# Minibinder mutations against a four-helix bundle copper-binding protein

The target is a four-helix bundle copper-binding protein from Chitinophagaceae.

Target sequence: MTALAPSAQACLEAWINCENLLAEISLRQPGYAHSLEKTLDDCALMCMETWQAIKSNDPNTRNMMLLCIGLCEECADACNRYNDPFFSQCARACRKCANRMADVSLQSVLLQ

Starting binder: SEEEVFRELLESIQEFLDRATPREREVAAPIIERLMPVAGDFHDFADVADELLDEYKEDEEAFEVAMDLTELFMFYFQGLKKLQ

Predicted structure:
């Protein structure tokens, strides 16, 4: 986990922030777009599974990190449509996660 | 039930502590003390978890303990969500 520690931290934080935003929008305002909730749910699930793969040294970790990058960037884009600090916090966490994973995954040729 | 989900959290924490080194147990105790009071509210938990992960990020061993314990609480909240 040492070489992937920054990715693991960012992944866990993204998981927490996606769930936190889901909890907040369910309390604040019914009628948020269903696609927003699905995007948050998918991203949270992917971050959770990717975090567990990193922790266990799963042989599928690289592929999961690549998928996680895409979902995190989609989630960050969706959150950035709203001019709201709560959404911005989630977007930053997801963007940070995608960036940390991209940094490591670009070296994946060396790990093959 | 809520009580059963909470018992599962306590059992998971105990299993973590049983497998931990003495140093990891020393680090874990204050983290558990900060997380237990917020086990009833996910927003409060998320705030405390973010603070813990940021506070420990310069100490690799303590940071890994913080992440592992945070995960146990995440699963606890998922268990509560399934009941509700």
């Amino acid at each position: 986990m040492t070489a992937l520690a920054p990715s693991a931290q960012a992944c866990l934080e993204a998981w927490i922030n996606c769930e936190n935003l889901l909890a907040e929008i369910s309390l604040r305002q019914p009628g948020y777009a269903h696609s927003l909730e699905k995007t948050l749910d998918d991203c949270a699930l992917m971050c959770m599974e990717t975090w567990q793969a990193i922790k266990s040294n799963d042989p599928n970790t690289r592929n999961m990190m690549l998928l996680c990058i895409g979902l995190c960037e989609e989630c960050a884009d969706a959150c950035n449509r709203y001019n709201d600090p709560f959404f911005s916090q989630c977007a930053r966490a997801c963007r940070k996660c995608a960036n940390r994973m991209a940094d490591v995954s670009l070296q994946s040729v060396l790990l093959q | 039930s809520e009580e059963e989900v909470f018992r599962e959290l306590l059992e998971s924490i105990q299993e973590f502590l049983d497998r931990a080194t003495p140093r990891e147990r020393e680090v874990a105790a204050p983290i558990i003390e900060r997380l237990m009071p917020v086990a009833g509210d996910f927003h409060d938990f998320a705030d405390v978890a973010d603070e813990l992960l940021d506070e420990y990020k310069e100490d690799e061993e303590a940071f890994e303990v913080a992440m592992d314990l945070t995960e146990l609480f995440m699963f606890y909240f998922q268990g509560l969500k399934k009941l509700q």

All structures and effects here are computed rather than measured, by comparing predicted interfaces.

## Around target Leu12 and Trp15

The first mutant is Leu53→Tyr, in binder helix 3, where the leucine rests against target Leu12. This variant is predicted to leave the binder far less able to bind, and the starting design remains the parent. No reliable binding mode emerges, perhaps because the rigid ring is too bulky for the leucine's space.

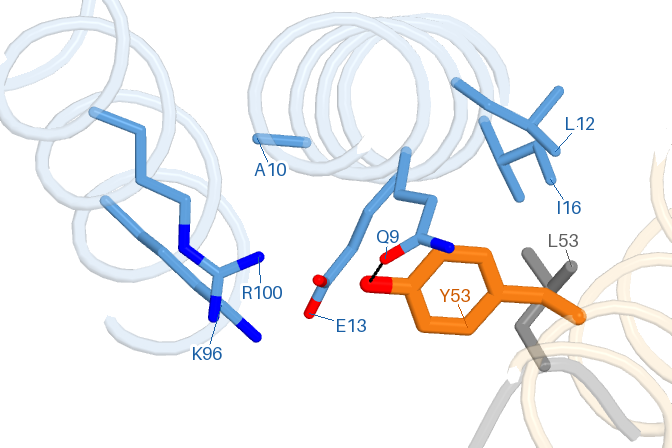
Leu53→Tyr near target Gln9, Leu12, Glu13 and Ile16, with the old side chain gray, the new one orange and target residues blue. Only one of the repeated predictions is pictured each time, with dashes for its possible hydrogen bonds; the text goes by what most predictions agree on, which may be fewer bonds.

Next comes Phe42→Met + Ala49→Leu + Phe75→Glu + Lys81→Asn. In helix 3, Phe42 lies against target Glu19 and Asn20, and Ala49 grazes target Ile16. In helix 4, Phe75 contacts target Trp15, and Lys81 forms a salt bridge with target Glu19. Modeling suggests that the binder loses much of its affinity, so the set is dropped. Its placement becomes uncertain. Removing a charge pair and putting an acid beside tryptophan could both hurt, but the causes cannot be separated.

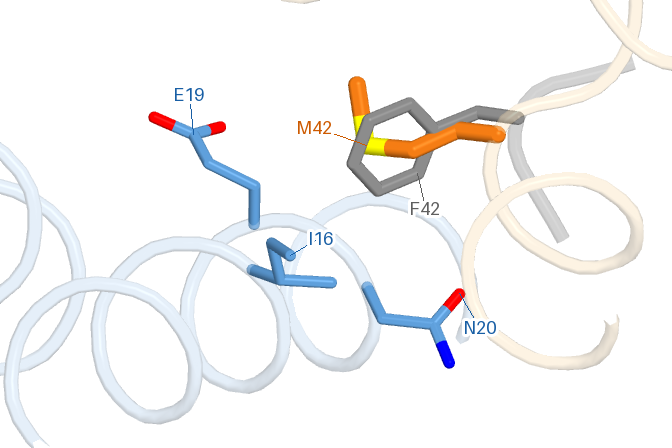
Phe42→Met laid onto the parent's pose, with target Ile16, Glu19 and Asn20.

Phe75→Leu alone changes the helix 4 residue beside target Trp15. Predicted affinity goes up, and this mutant becomes the parent. Leucine keeps the tryptophan contact, while the salt bridge to target Lys55 passes from binder Glu71 to Glu64. A smaller hydrophobic side chain may let the helix settle more comfortably.

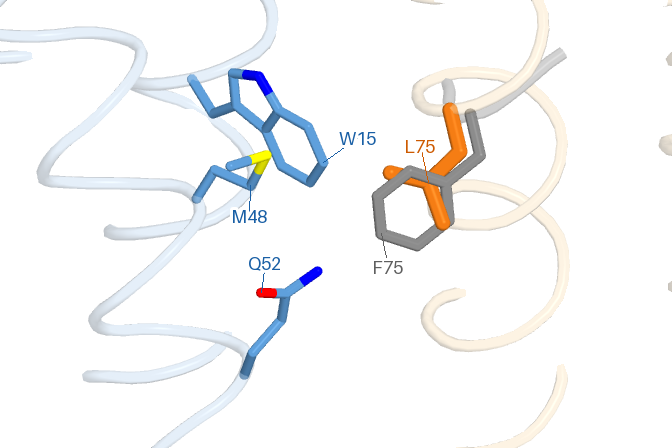
Phe75→Leu with target Trp15, Met48 and Gln52.

Leu53→Lys + Glu60→Gln + Glu64→Gln + Gln78→Lys alters the contact with target Leu12 and three helix 4 positions. Glu60 hydrogen-bonds to target Thr2, Glu64 pairs with target Lys55, and Gln78 brushes target Met48. The variant is expected to bind far less well and is discarded. Lys53 gains a salt bridge to target Glu13 and Lys78 lies against target Met48, but neither new glutamine holds a steady contact. Binder residues 53 and 70 both lose target Leu12, suggesting that the new charge pair cannot repay the lost packing and polar bonds.

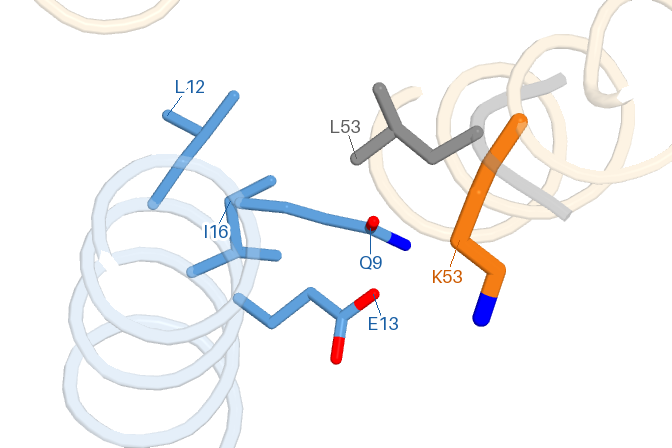
Leu53→Lys with target Gln9, Leu12, Glu13 and Ile16.

## A binder loop and the face of helix 4

Ala39→Lys changes a binder loop residue with no lasting target contact. Modeling suggests that the binder loses affinity sharply, and the parent stays. The lysine makes no steady contact either, yet the binder shifts. Its His43 leaves target Asn20 and Ala23, while its Ala46, Asp50 and Leu53 reach target Ile16, Gln9 and Trp51, respectively. The contacts do not explain why it moves.

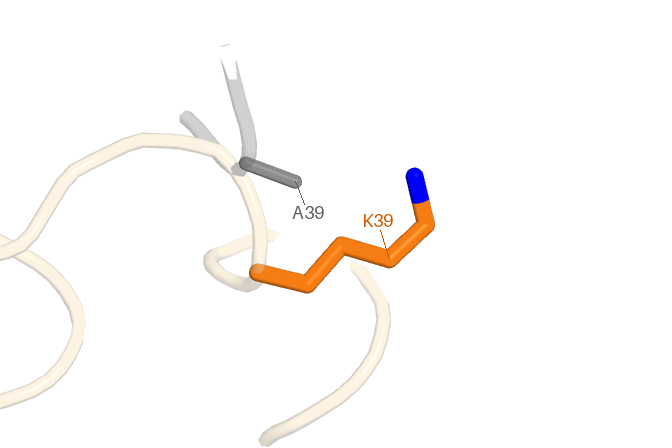
Ala39→Lys, with no target residue close enough to draw.

Met74→Ile replaces a helix 4 side chain that spans target Trp15, Ile16 and Glu19. Predicted affinity falls steeply, and methionine is kept. The model finds no dependable arrangement for the complex. Isoleucine is hydrophobic too, but its shorter, branched shape probably cannot follow this surface.

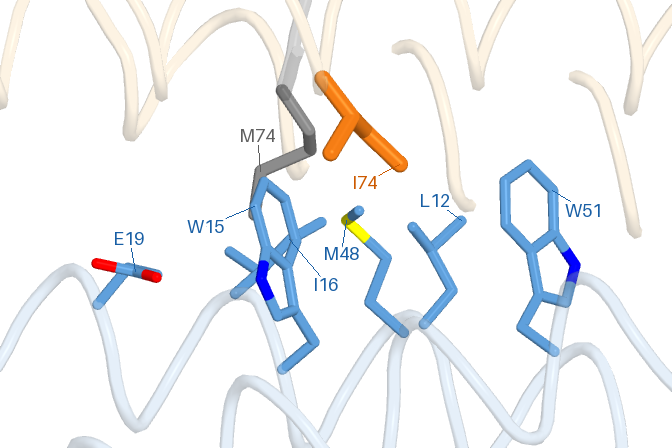
Met74→Ile with target Leu12, Trp15, Ile16, Glu19 and Trp51.

Phe63→Leu sits earlier in helix 4, where the ring leans on target Gln9. This variant is predicted to bind better and becomes the parent, carrying Leu75 with it. Leucine keeps the same contact. The ring may be more bulk than the site needs, though no new interaction explains the gain.

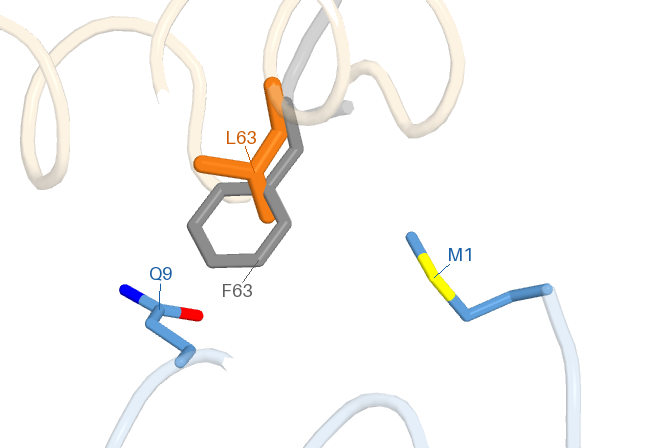
Phe63→Leu with target Met1 and Gln9.

Met74→Asn returns to the position covering target Trp15, Ile16 and Glu19. Modeling suggests a large loss of affinity, and the parent is unchanged. Again the binder has no well-defined placement. Asparagine is short and polar, so together with the isoleucine result this suggests a need for methionine's flexible, nonpolar reach.

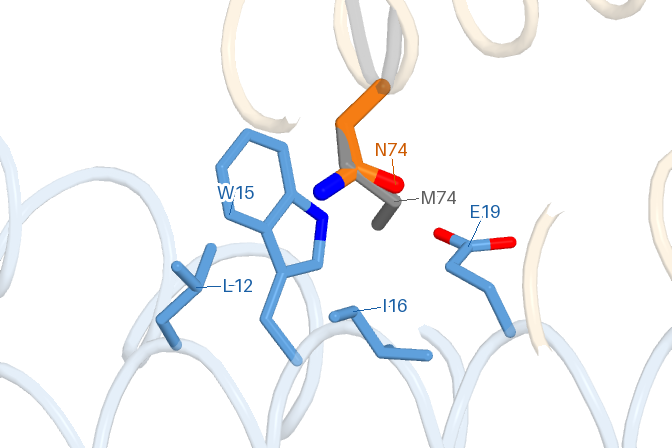
Met74→Asn laid onto the parent's pose, with target Leu12, Trp15, Ile16 and Glu19.

## Across helices 3 and 4

Leu53→Ile + Leu63→Lys + Glu64→Ala + Glu71→Arg involves both helices. In this parent, Leu53 only skims target Gln9, Leu12, Glu13 and Ile16. Leu63 meets target Gln9, Glu64 pairs with target Lys55, and Glu71 lies against target Trp15 and Trp51 while hydrogen-bonding to target Gln52. Predicted affinity drops heavily, and the set is rejected. No trustworthy complex is obtained. Removing acids and adding positive charge near target Lys55 is one plausible cause.

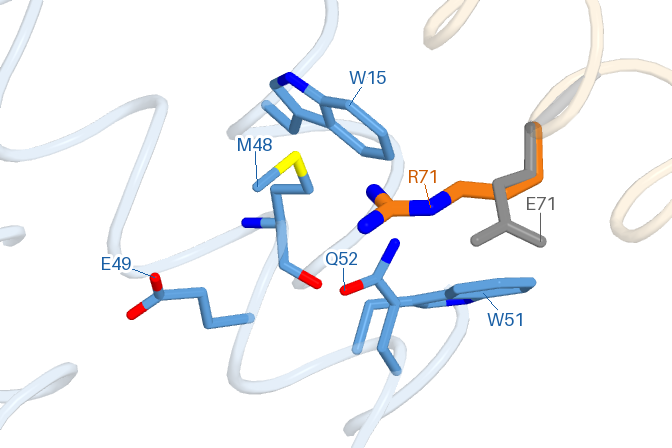
Glu71→Arg laid onto the parent's pose, with target Trp15, Met48, Glu49, Trp51 and Gln52.

Phe42→Ala + Leu53→Phe + Leu63→Val + Glu71→Phe revisits three of those sites, along with the ring against target Glu19 and Asn20. The binder is expected to be much less able to bind, so none of these is kept. Its position on the target is unresolved. The set shrinks two contacting side chains, adds bulk elsewhere and removes the hydrogen-bonding group facing target Gln52, and any of these might matter.

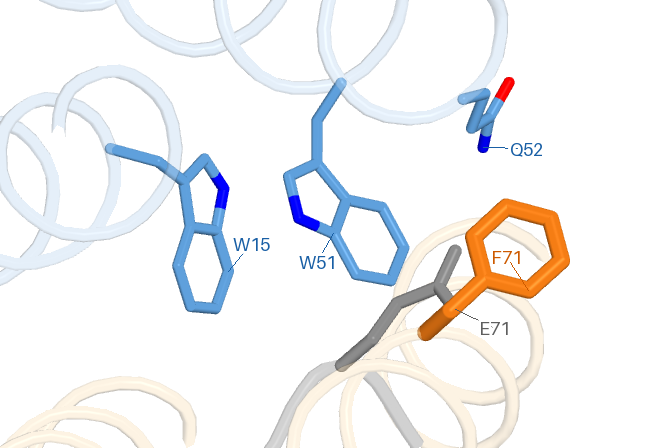
Glu71→Phe with target Trp15, Trp51 and Gln52.

Leu53→Phe + Met67→Leu + Asp68→Asn + Glu71→Asp changes positions 53 and 71 again. It also replaces Met67, which contacts target Gln9 and Leu12, and Asp68, which pairs with target Lys55. Modeled affinity suffers greatly, and the parent stands. There is no convincing binding mode. Shorter side chains at 67 and 71 may fall short of their partners, although the ring at 53 is also suspect.

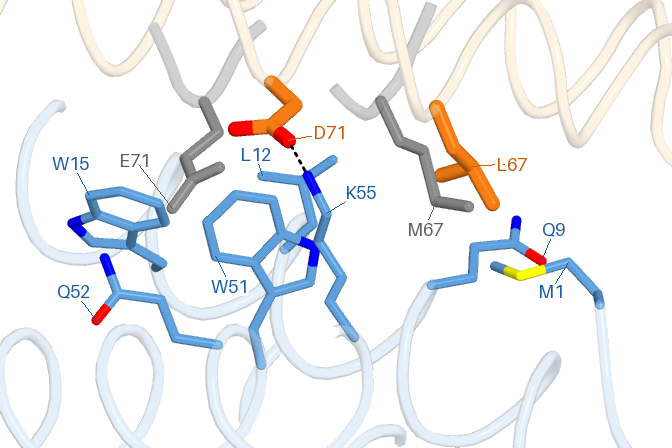
Glu71→Asp and Met67→Leu with target Gln9, Leu12, Trp15, Trp51, Gln52 and Lys55.

In Asp50→Leu + Glu60→Asp + Glu64→Asp + Thr70→Ile, the helix 3 residue Asp50 starts without a steady contact. Glu60 hydrogen-bonds to the backbone of target Met1, Glu64 pairs with target Lys55, and Thr70 touches target Leu12. Predicted affinity rises, and all four mutations enter the new parent. Leu50 now lies against target Glu13 and Ile16, Ile70 keeps target Leu12, and binder Met67 reaches target Trp51. Asp64 preserves the salt bridge, while Asp60 loses its hydrogen bond. More hydrophobic coverage and one less acid near target Glu13 are likely explanations, but no mutation is tested alone.

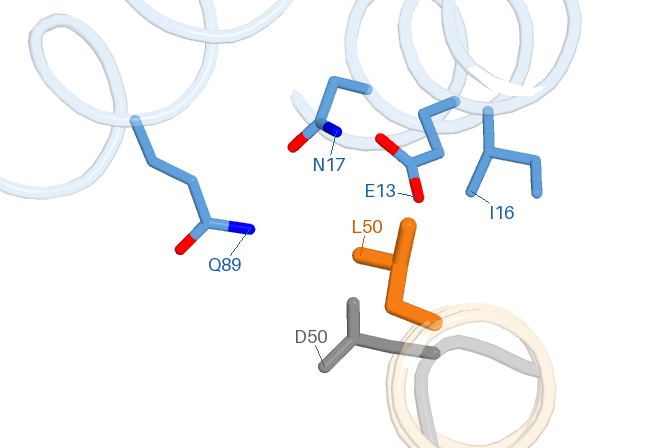
Asp50→Leu with target Glu13, Ile16, Asn17 and Gln89.

## Helix 1 and the interface rim

Glu2→Ala changes a residue in binder helix 1 that has no stable target contact. The variant is predicted to bind about as well as the parent and is not adopted. Alanine also stays clear of the target, which probably explains the indifference.

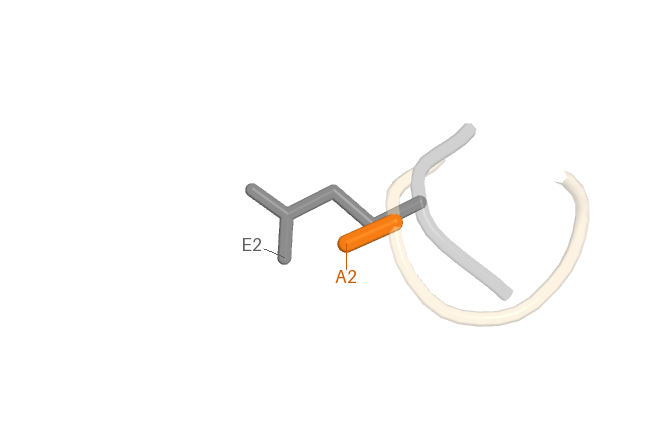
Glu2→Ala, with no target residue within drawing range.

Asp68→Val removes a helix 4 acid paired with target Lys55. Modeling suggests that the binder roughly retains its affinity, and Asp68 stays. Valine only grazes target Trp51 and Lys55. Binder Asp64 loses its bridge to that lysine too, but Glu71 forms one, so neighboring acids appear able to stand in for each other.

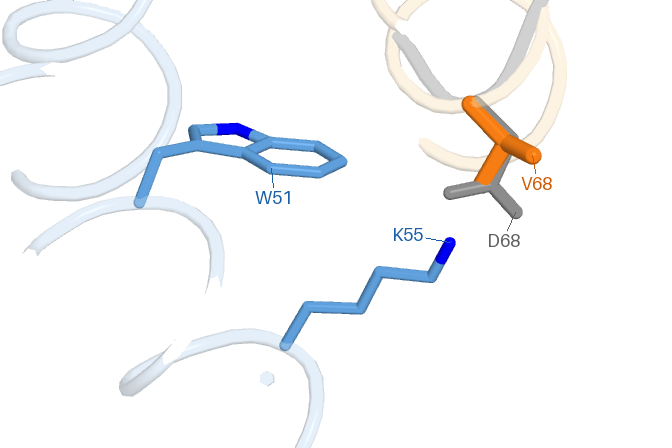
Asp68→Val with target Trp51 and Lys55.

Leu53→Tyr is tried on the current parent, where the leucine contacts target Leu12 and Glu13 and makes a backbone hydrogen bond with target Gln9. Predicted affinity goes down, and leucine is retained. Tyrosine lies against target Ala8 and Gln9 instead, and the binder shifts. Its Phe42 and Phe45 reach target Trp15, but its His43 loses packing with target Ala23 and Glu24, and its Ala46 leaves target Asn20. As in the first mutant, the ring seems not to fit the original arrangement.

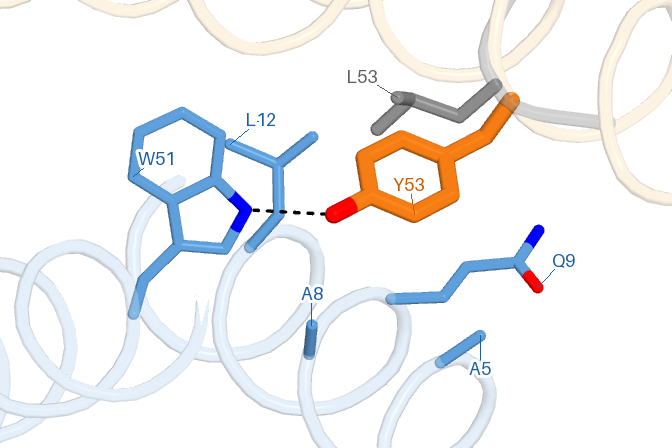
Leu53→Tyr, with the old binder laid onto the new pose, beside target Ala5, Ala8, Gln9, Leu12 and Trp51.

His43→Gln changes a helix 3 residue that hydrogen-bonds to target Asn20 and Glu24 and also touches target Ala23 and Phe86. The mutant is expected to bind about equally well, so histidine stays. Glutamine keeps both hydrogen-bond partners and the Ala23 contact, adds a bond to the Asn20 backbone, and loses Phe86. Hydrogen bonding seems to matter more here than the ring.

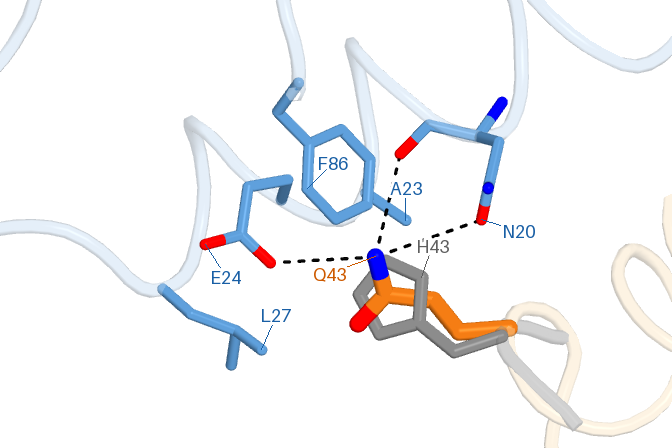
His43→Gln with target Asn20, Ala23, Glu24, Leu27 and Phe86.

Gln78→Ile replaces the helix 4 residue that lightly touches target Met48. Modeled affinity is essentially unchanged, and the parent is kept. Isoleucine settles against target Trp15, but this added contact apparently contributes little.

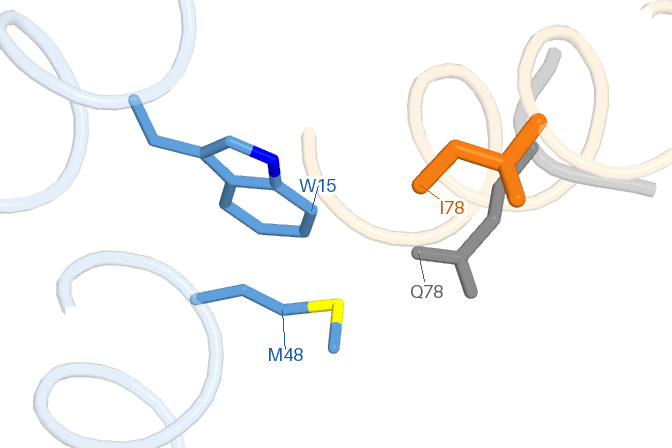
Gln78→Ile with target Trp15 and Met48.

## The whole interface

The best design carries Asp50→Leu + Glu60→Asp + Phe63→Leu + Glu64→Asp + Thr70→Ile + Phe75→Leu. It is predicted to bind far better than the starting design, with a confidently modeled interface.

Final binder: SEEEVFRELLESIQEFLDRATPREREVAAPIIERLMPVAGDFHDFADVALELLDEYKEDDEALDVAMDLIELFMLYFQGLKKLQ

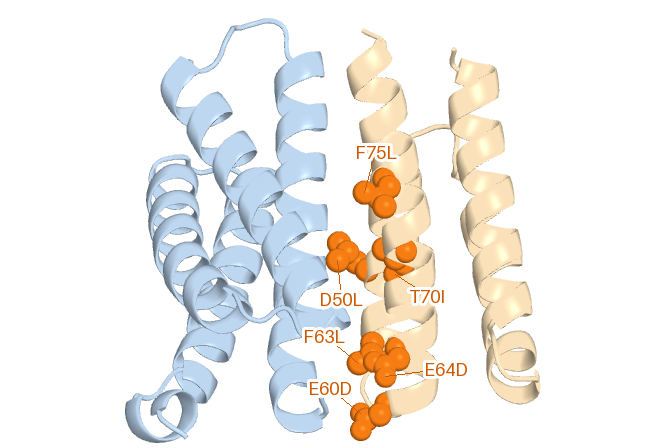
The final complex, with the target pale blue, the binder pale orange and side chains that differ from the start as orange spheres.

## What the target wants from a binder

The predictions favor nonpolar side chains of moderate size on binder helices 3 and 4, covering target Leu12, Trp15, Ile16 and Trp51. Binder Met74 and Leu53 have the clearest support, since single replacements at either lower predicted affinity. Leucine is preferred to phenylalanine at binder positions 63 and 75. Binder Leu50 and Ile70 belong to a favorable set, and Met67 lies across the same patch.

Around this core, the models favor complementary polar groups. Binder position 43 accepts histidine or glutamine to hydrogen-bond with target Asn20 and Glu24. Target Lys55 pairs with an acid at binder position 64, 68 or 71, and Asp68 itself is dispensable. Binder Glu71 also meets both target tryptophans and Gln52, while Phe42 and Lys81 meet target Glu19. These three change only within unfavorable sets, so their individual importance is uncertain.

The predictions argue against an aromatic ring at binder position 53, a short branched or polar residue at 74, and lysine at loop position 39. They also suggest that an extra salt bridge or hydrophobic contact is worth little if it displaces the contacts already in place.